# Minibinder against a head-tail connector protein

The target is a head-tail connector protein from unclassified Caudoviricetes.

Target sequence: MNTLAPISLKDAKIHLKIDDDDDVEDAYIQGLILASEDFCEGRIFRTFDDVFTQYGHLPPVLKSYVLVVMTEMHQNRQLNSERQIHPNPFYERLIDKYIDYSKGC

Starting binder: MSVYELQQLLRFLQLQFIQALQKVQRSKGGDKKEQFAKVYKEFLESYLPVREEWRREMERERRRN

Co-folded model of the target and the binder:
């Protein structure tokens, strides 16, 4: 039932500057991708499948948002704080038009 | 559970996952690839059922509009 995943492991590793053949963190990165995609979907109150259906593609700004969140989770050096994900206000404004306000109450 | 409550539970599980991964990252053990895979597998076992319910609830709420 999870049909659309905009960020592949390969794309994530390119963004993180990890070589294709360095697979030590593959499971780690897969989990971060999933968490970051779900974080974005939770923020807009829509699934990526729904957005793709509406526009015929996934808007690039949503992909950029997911990559930023994933990178923050991956590069976080402070292990004991759940408050270390700080979405850039610029990206929050850019994804605003994709938010389903009918569900956000 | 509501969409909001399910999102909060997903977020909690994500944070537990990140904490477990960071512990593996800082360890001096030699087989980190296996340790990461184990943490990820355990995360999916708890996370995916909640995620499935969350996506179903989002669909139900969309149909109400």
């Amino acid at each position: 039932m999870n049909t659309l995943a905009p960020i592949s492991l390969k794309d994530a590793k390119i963004h993180l500057k990890i070589d294709d053949d360095d697979d030590v963190e593959d499971a780690y990165i897969q989990g971060l991708i999933l968490a970051s995609e779900d974080f974005c979907e939770g923020r807009i109150f829509r699934t990526f499948d729904d957005v793709f259906t509406q526009y015929g593609h996934l808007p690039p700004v949503l992909k950029s948002y997911v990559l930023v969140v994933m990178t923050e989770m991956h590069q976080n050096r402070q292990l004991n704080s759940e408050r270390q994900i700080h979405p850039n206000p610029f990206y929050e404004r850019l994804i605003d038009k994709y938010i389903d306000y009918s569900k956000g109450c | 559970m509501s969409v909001y409550e399910l999102q909060q539970l997903l977020r909690f599980l994500q944070l537990q996952f990140i904490q477990a991964l960071q512990k593996v990252q800082r360890s001096k053990g030699g087989d980190k690839k296996e340790q990461f895979a184990k943490v990820y597998k355990e995360f999916l076992e708890s996370y995916l059922p909640v995620r499935e319910e969350w996506r179903r609830e989002m669909e139900r709420e969309r149909r109400r509009n």

All structures and binding effects here are computed predictions, not measurements.

## Polar contacts along the binder's helices

The first mutant has threonine in place of Lys33, a helix 2 residue that lies against the target's Asp23 and Val24 and forms a salt bridge with Asp23. Next to the baseline, for now the starting binder, it is predicted to bind far worse. No reliable pose emerges, plausibly because short, uncharged threonine cannot replace the bridge.

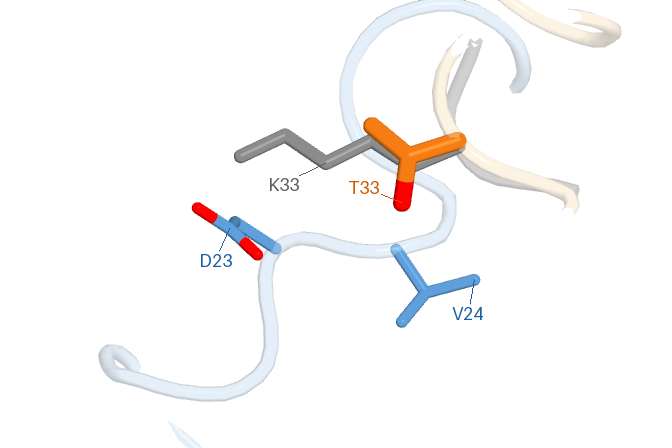
Threonine in place of Lys33, overlaid on the baseline's pose by the target's Asp23 and Val24, with the old side chain gray, the new one orange and target residues blue. These views use one predicted model apiece and draw its polar contacts as dashes; the text follows the consensus of the predictions, so the two can differ.

The next mutant has arginine in place of Ala37, which grazes the target's Ala27, and methionine in place of Arg51, which contacts the target's Asn2 and Leu34 and pairs with Asp38. With these helix 2 edits, the modelled interaction is severely undermined. The binder cannot be placed with confidence. Crowding by Arg37 or loss of the Asp38 salt bridge could be responsible.

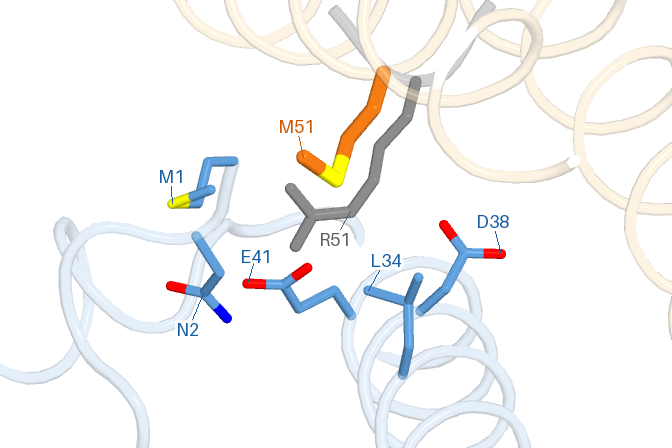
Methionine in place of Arg51, with the target's Asn2, Leu34, Asp38 and Glu41.

On helix 1, methionine goes in place of Gln22, which only skims the target's Asn76, Gln78 and Leu79. Per the model, binding moves downward from the baseline. Met22 reaches the target's Arg77, while binder Arg62 loses contact with Lys103. A nonpolar side chain may suit this largely polar stretch poorly.

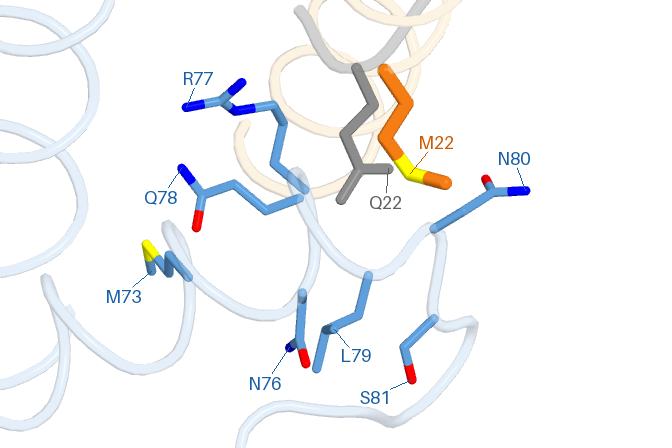
Methionine in place of Gln22, with the target's Asn76, Arg77, Gln78 and Leu79.

Another mutant has proline in place of Lys33, the partner of the target's Asp23. The predicted effect on binding is a large reduction. Again there is no dependable pose. Like threonine, proline lacks the positive charge, and it may also distort the helix.

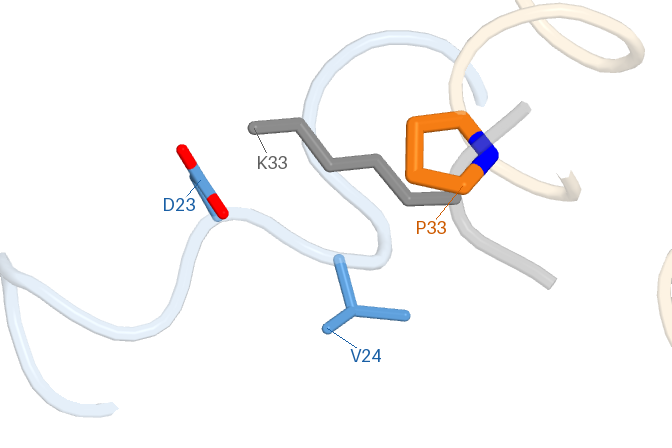
Proline in place of Lys33, with the target's Asp23 and Val24.

## Side-chain packing from Val24 to Phe45

Serine in place of Trp54, which rests against the target's Asp38 and Glu41, comes with alanine in place of the terminal Asn65, which brushes Ser102 and Lys103. The pair is predicted to be affinity-reducing. Ser54 makes no lasting contact, and Ala65 still brushes Ser102. Losing the broad indole surface is the likelier cause, though neither edit is tested alone.

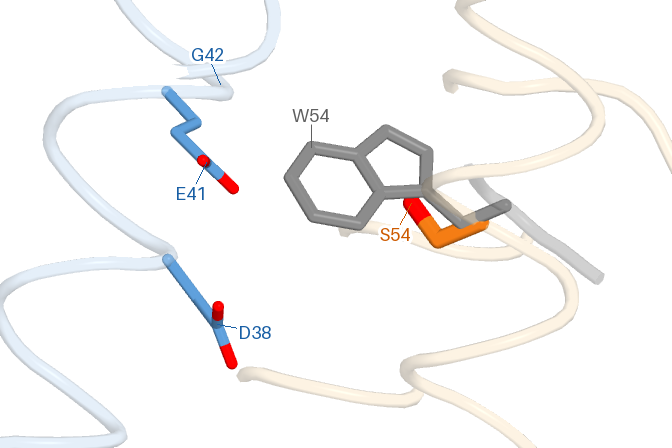
Serine in place of Trp54, with the target's Asp38, Glu41 and Gly42.

A helix 1 mutant has phenylalanine in place of Gln14, which sits against the target's Ala35, and glutamine in place of Arg26, which has no steady partner. By prediction, it may well bind less tightly than the baseline. Gln26 stays unengaged. Phe14 contacts the target's Leu32, Ala35 and Met73, but binder Phe36 loses Tyr28, so the ring may disturb the fit nearby.

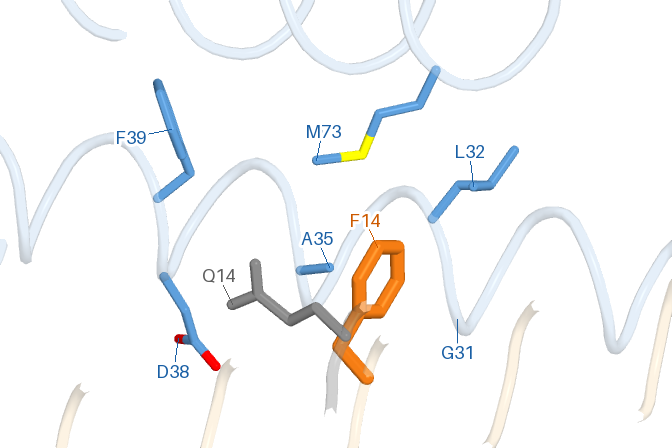
Phenylalanine in place of Gln14, with the target's Leu32, Ala35 and Met73.

On helix 2, glycine goes in place of Phe36, which covers the target's Val24, Glu25 and Tyr28. Compared with the baseline, this mutant is expected to bind worse. Gly36 only grazes the target's Ala27. It probably leaves a nonpolar patch uncovered and may loosen the helix.

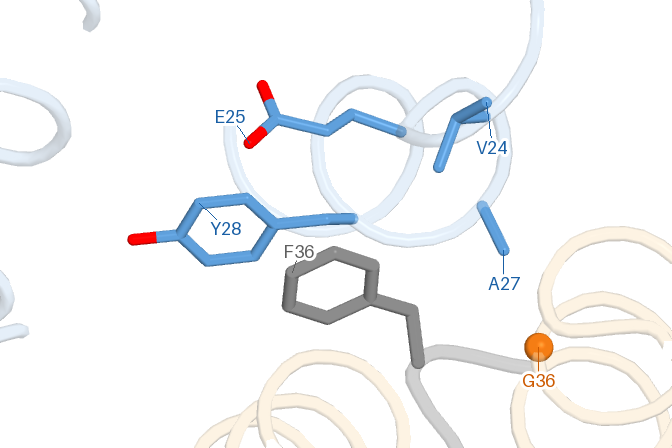
Glycine in place of Phe36, with the target's Val24, Glu25, Ala27 and Tyr28.

One mutant combines leucine in place of Arg11, which skims the target's Phe39, Glu82 and Ile85, with leucine in place of Lys33, which pairs with Asp23. These edits badly undermine the predicted interaction. No trustworthy pose results. The edit at 11 may contribute, but every uncharged replacement tried at 33 goes the same way, pointing to the salt bridge.

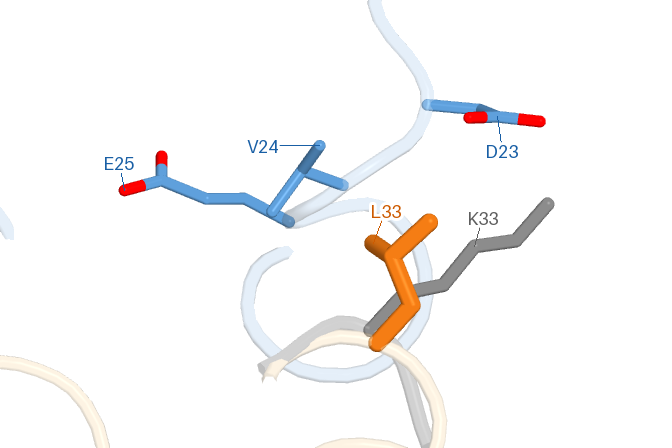
Leucine in place of Lys33, overlaid on the baseline's pose by the target's Asp23, Val24 and Glu25.

Late in helix 2, glutamine in place of Met58, which leans on the target's Phe45, accompanies tryptophan in place of Arg62, which contacts Lys103 and pairs with Asp50. Modelled binding falls relative to the baseline. Gln58 has no steady partner, and Trp62 lies against Phe45 and Lys103. That ring apparently cannot make up for the lost methionine contact and salt bridge together.

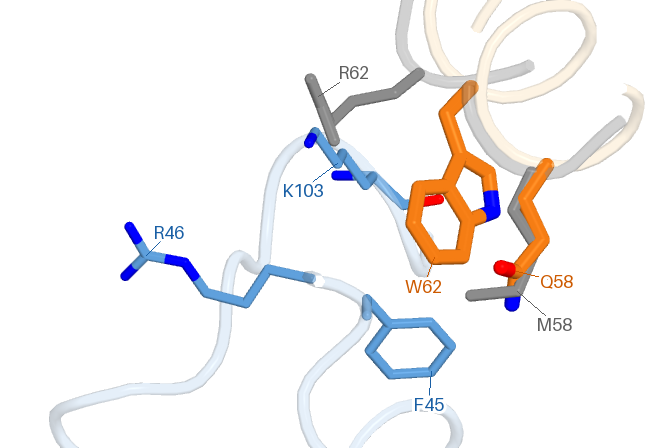
Tryptophan in place of Arg62 and glutamine in place of Met58, with the baseline overlaid on the mutant's pose by the target's Phe45, Arg46 and Lys103.

## The rim and the surface around Tyr28

On helix 1, arginine goes in place of Leu15, which makes no consistent target contact. The computed effect on binding is about neutral. Arg15 only brushes the target's Ser81 and Glu82, probably too loosely for its charge to matter.

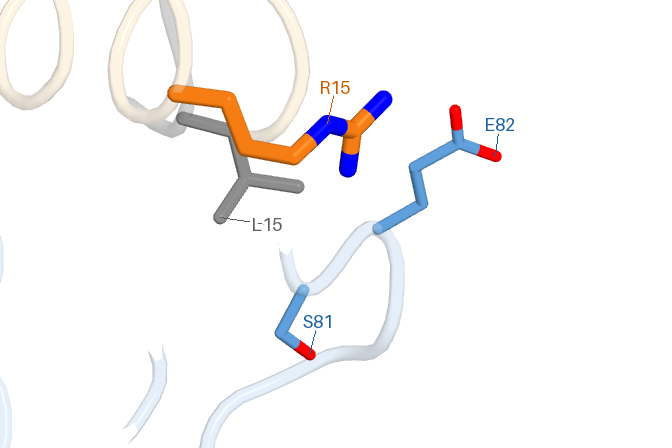
Arginine in place of Leu15, with the target's Ser81 and Glu82.

Glutamine in place of the unengaged Arg26 now appears by itself. The edit is predicted to be roughly affinity-neutral. Gln26 finds no partner either, and binder Arg62 slips off the target's Lys103 at no evident cost. This suggests that Phe14 accounts for the earlier double mutant's decline.

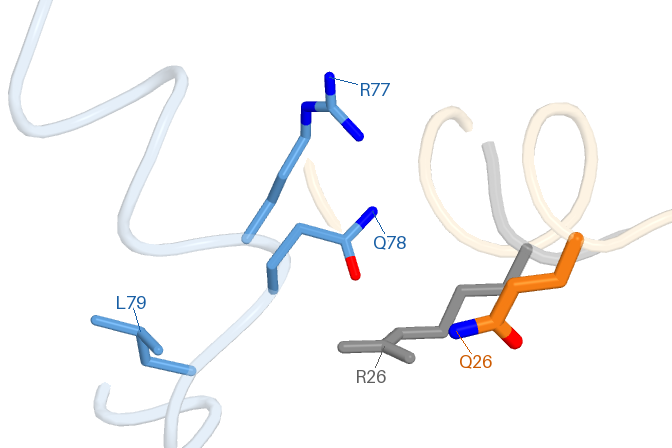
Glutamine in place of Arg26, with the target's Arg77, Gln78 and Leu79.

The next mutant has leucine in place of Gln25, which grazes the target's Glu25 and Tyr28, and isoleucine in place of Phe36, which covers Val24, Glu25 and Tyr28. In the model, it may well bind more tightly than the baseline. Leu25 settles against Glu25 and Tyr28, and Ile36 against Val24, Ala27 and Tyr28. The target's Tyr28 also gains a contact from binder Phe17 and a hydrogen bond from binder Gln22. Aliphatic side chains seem to fit around this ring, although neither edit can be credited alone. Both carry forward as the new baseline.

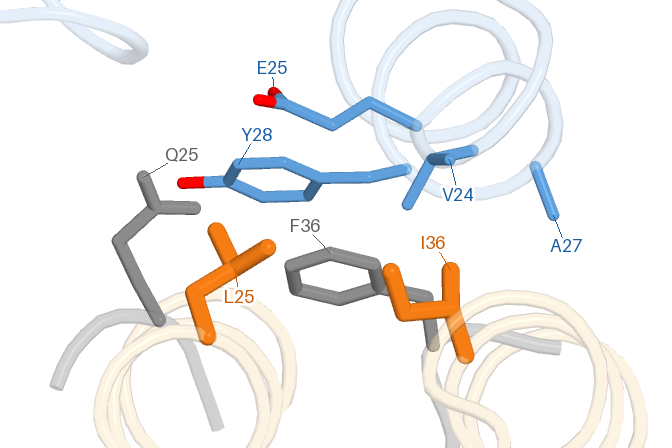
Isoleucine in place of Phe36 and leucine in place of Gln25, with the target's Val24, Glu25, Ala27 and Tyr28.

On helix 2, methionine in place of Leu48, which skims the target's Leu34, comes with glutamine in place of Glu61, which contacts Phe45 and Lys103. This mutant is predicted to bind about as well as the baseline. Met48 still skims Leu34, and Gln61 disengages. The binder's Gln22 loses its hydrogen bond and its Arg62 leaves Lys103, so these contacts look dispensable here.

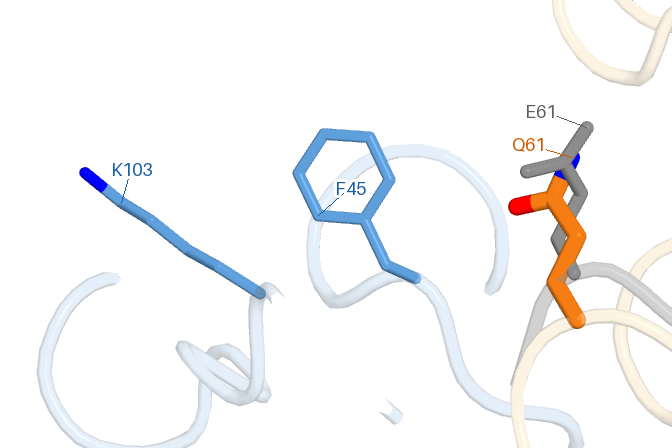
Glutamine in place of Glu61, with the target's Phe45 and Lys103.

Valine goes in place of Ile18, a helix 1 residue nestled against the target's Leu32, Met73 and Leu79. The modelled interaction is essentially undisturbed. Val18 makes only glancing contact with the target's Tyr28, Leu32, Met73 and Asn76, suggesting that tight packing is optional at this position.

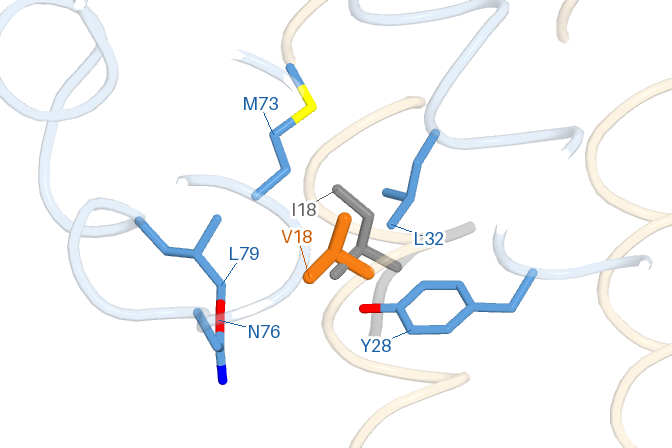
Valine in place of Ile18, with the target's Tyr28, Leu32, Met73, Asn76 and Leu79.

## Contacts near Gly42, Tyr28 and Ala35

Early in helix 1, isoleucine goes in place of Gln7, which lightly touches the target's Gly42. Per the model, binding drops below the baseline. The pose shifts, and Ile7 lands on the target's Val24. On the binder, Ile36 loses Val24, Leu25 loses Glu25, and Gln22 loses its bond to Tyr28. The added nonpolar side chain may encourage a competing, poorer arrangement.

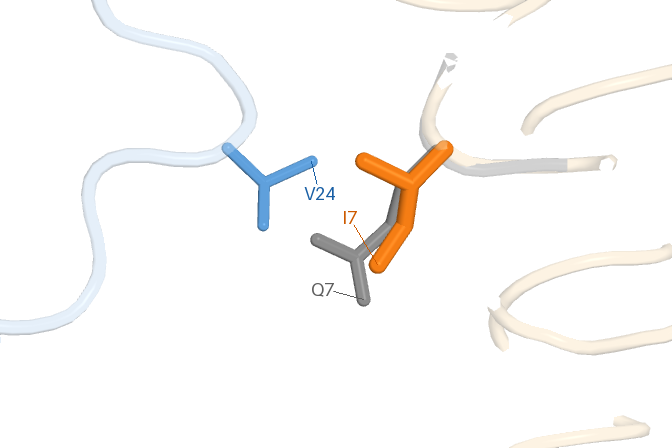
Isoleucine in place of Gln7, with the baseline overlaid on the mutant's pose by the target's Val24.

Another mutant has glutamine in place of Arg55, a helix 2 residue that pairs with the target's Glu41 and contacts Thr47. Judged against the baseline, the predicted effect is roughly neutral. Gln55 has no steady partner. The binder adopts a different pose, however, so this is weak evidence that the bridge is expendable in the original one.

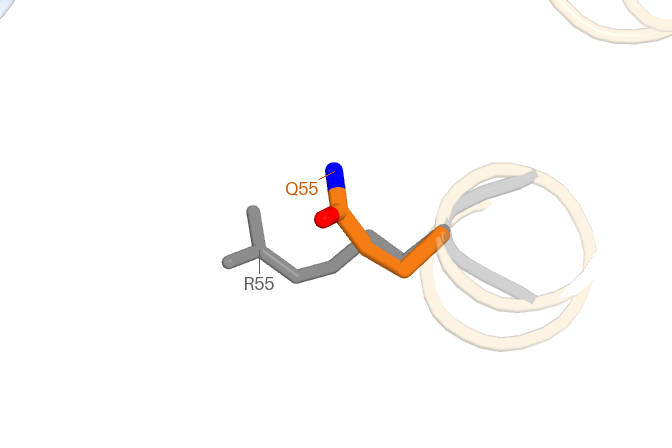
Glutamine in place of Arg55, with the baseline overlaid on the mutant's pose and no target residue close enough to draw.

On helix 1, valine goes in place of Leu21, which rests on the target's Tyr28. The prediction classes this edit as affinity-enhancing. Val21 still meets Tyr28, while binder Ile18 loses Met73 and binder Leu25 loses Tyr28. The contacts do not explain the gain. Val21 joins Leu25 and Ile36 in the baseline.

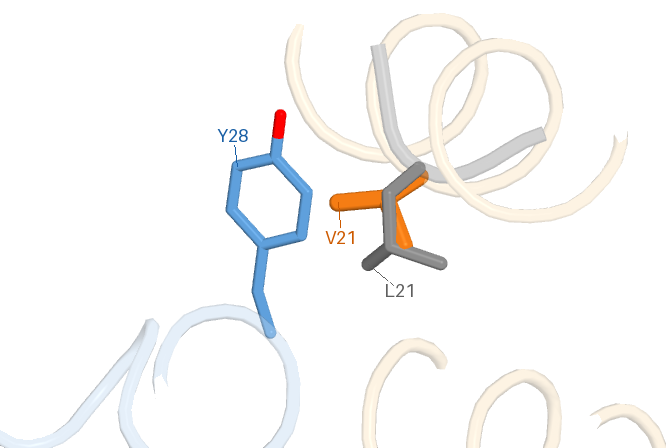
Valine in place of Leu21, with the target's Tyr28.

Tyrosine goes in place of Gln14, the neighbor of the target's Ala35. As computed, this mutant may well bind less tightly than the baseline. Tyr14 contacts the target's Leu32, Ala35 and Met73, but binder Leu25 loses Glu25 and binder Arg62 loses a backbone hydrogen bond to Lys103. As with phenylalanine, an aromatic ring here seems to gain local contacts at the expense of the wider fit.

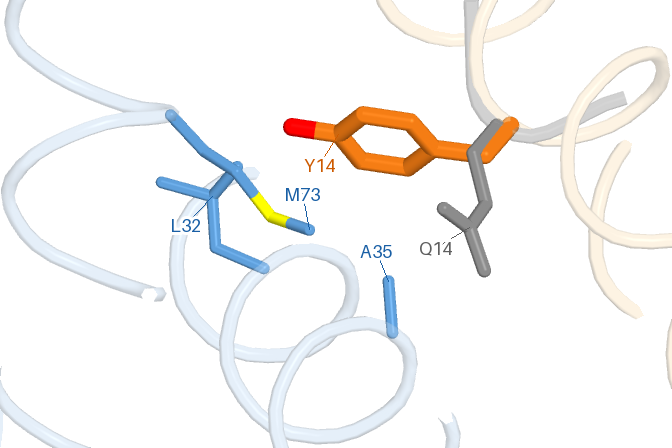
Tyrosine in place of Gln14, with the target's Leu32, Ala35 and Met73.

## What the target wants

The best design has valine in place of Leu21, leucine in place of Gln25 and isoleucine in place of Phe36. Its interface is modelled with confidence, and it is predicted to bind far better than the starting binder.

Final binder: MSVYELQQLLRFLQLQFIQAVQKVLRSKGGDKKEQIAKVYKEFLESYLPVREEWRREMERERRRN

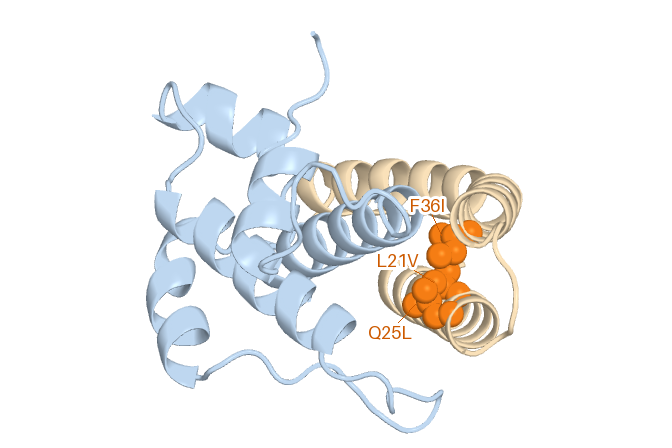
The final complex, with the target pale blue, the binder pale orange and side chains that differ from the start as orange spheres.

The predictions most clearly favor lysine at binder position 33, opposite the target's Asp23. They also favor aliphatic side chains at 21, 25 and 36 over the target's Val24 to Tyr28 patch. Double mutants give less certain support for keeping binder Arg51 and Arg62, paired with the target's Asp38 and Asp50, along with binder Trp54 against Asp38 and Glu41 and binder Met58 against Phe45. The binder's Phe17, Tyr40 and Tyr47 also line the interface but are untested.

Binder positions 15, 18, 26, 48 and 61 tolerate the edits tried. The predictions argue against an uncharged residue at 33, glycine at 36, aromatic rings at 14, and the nonpolar replacements tried for Gln7 and Gln22, even where these make new contacts.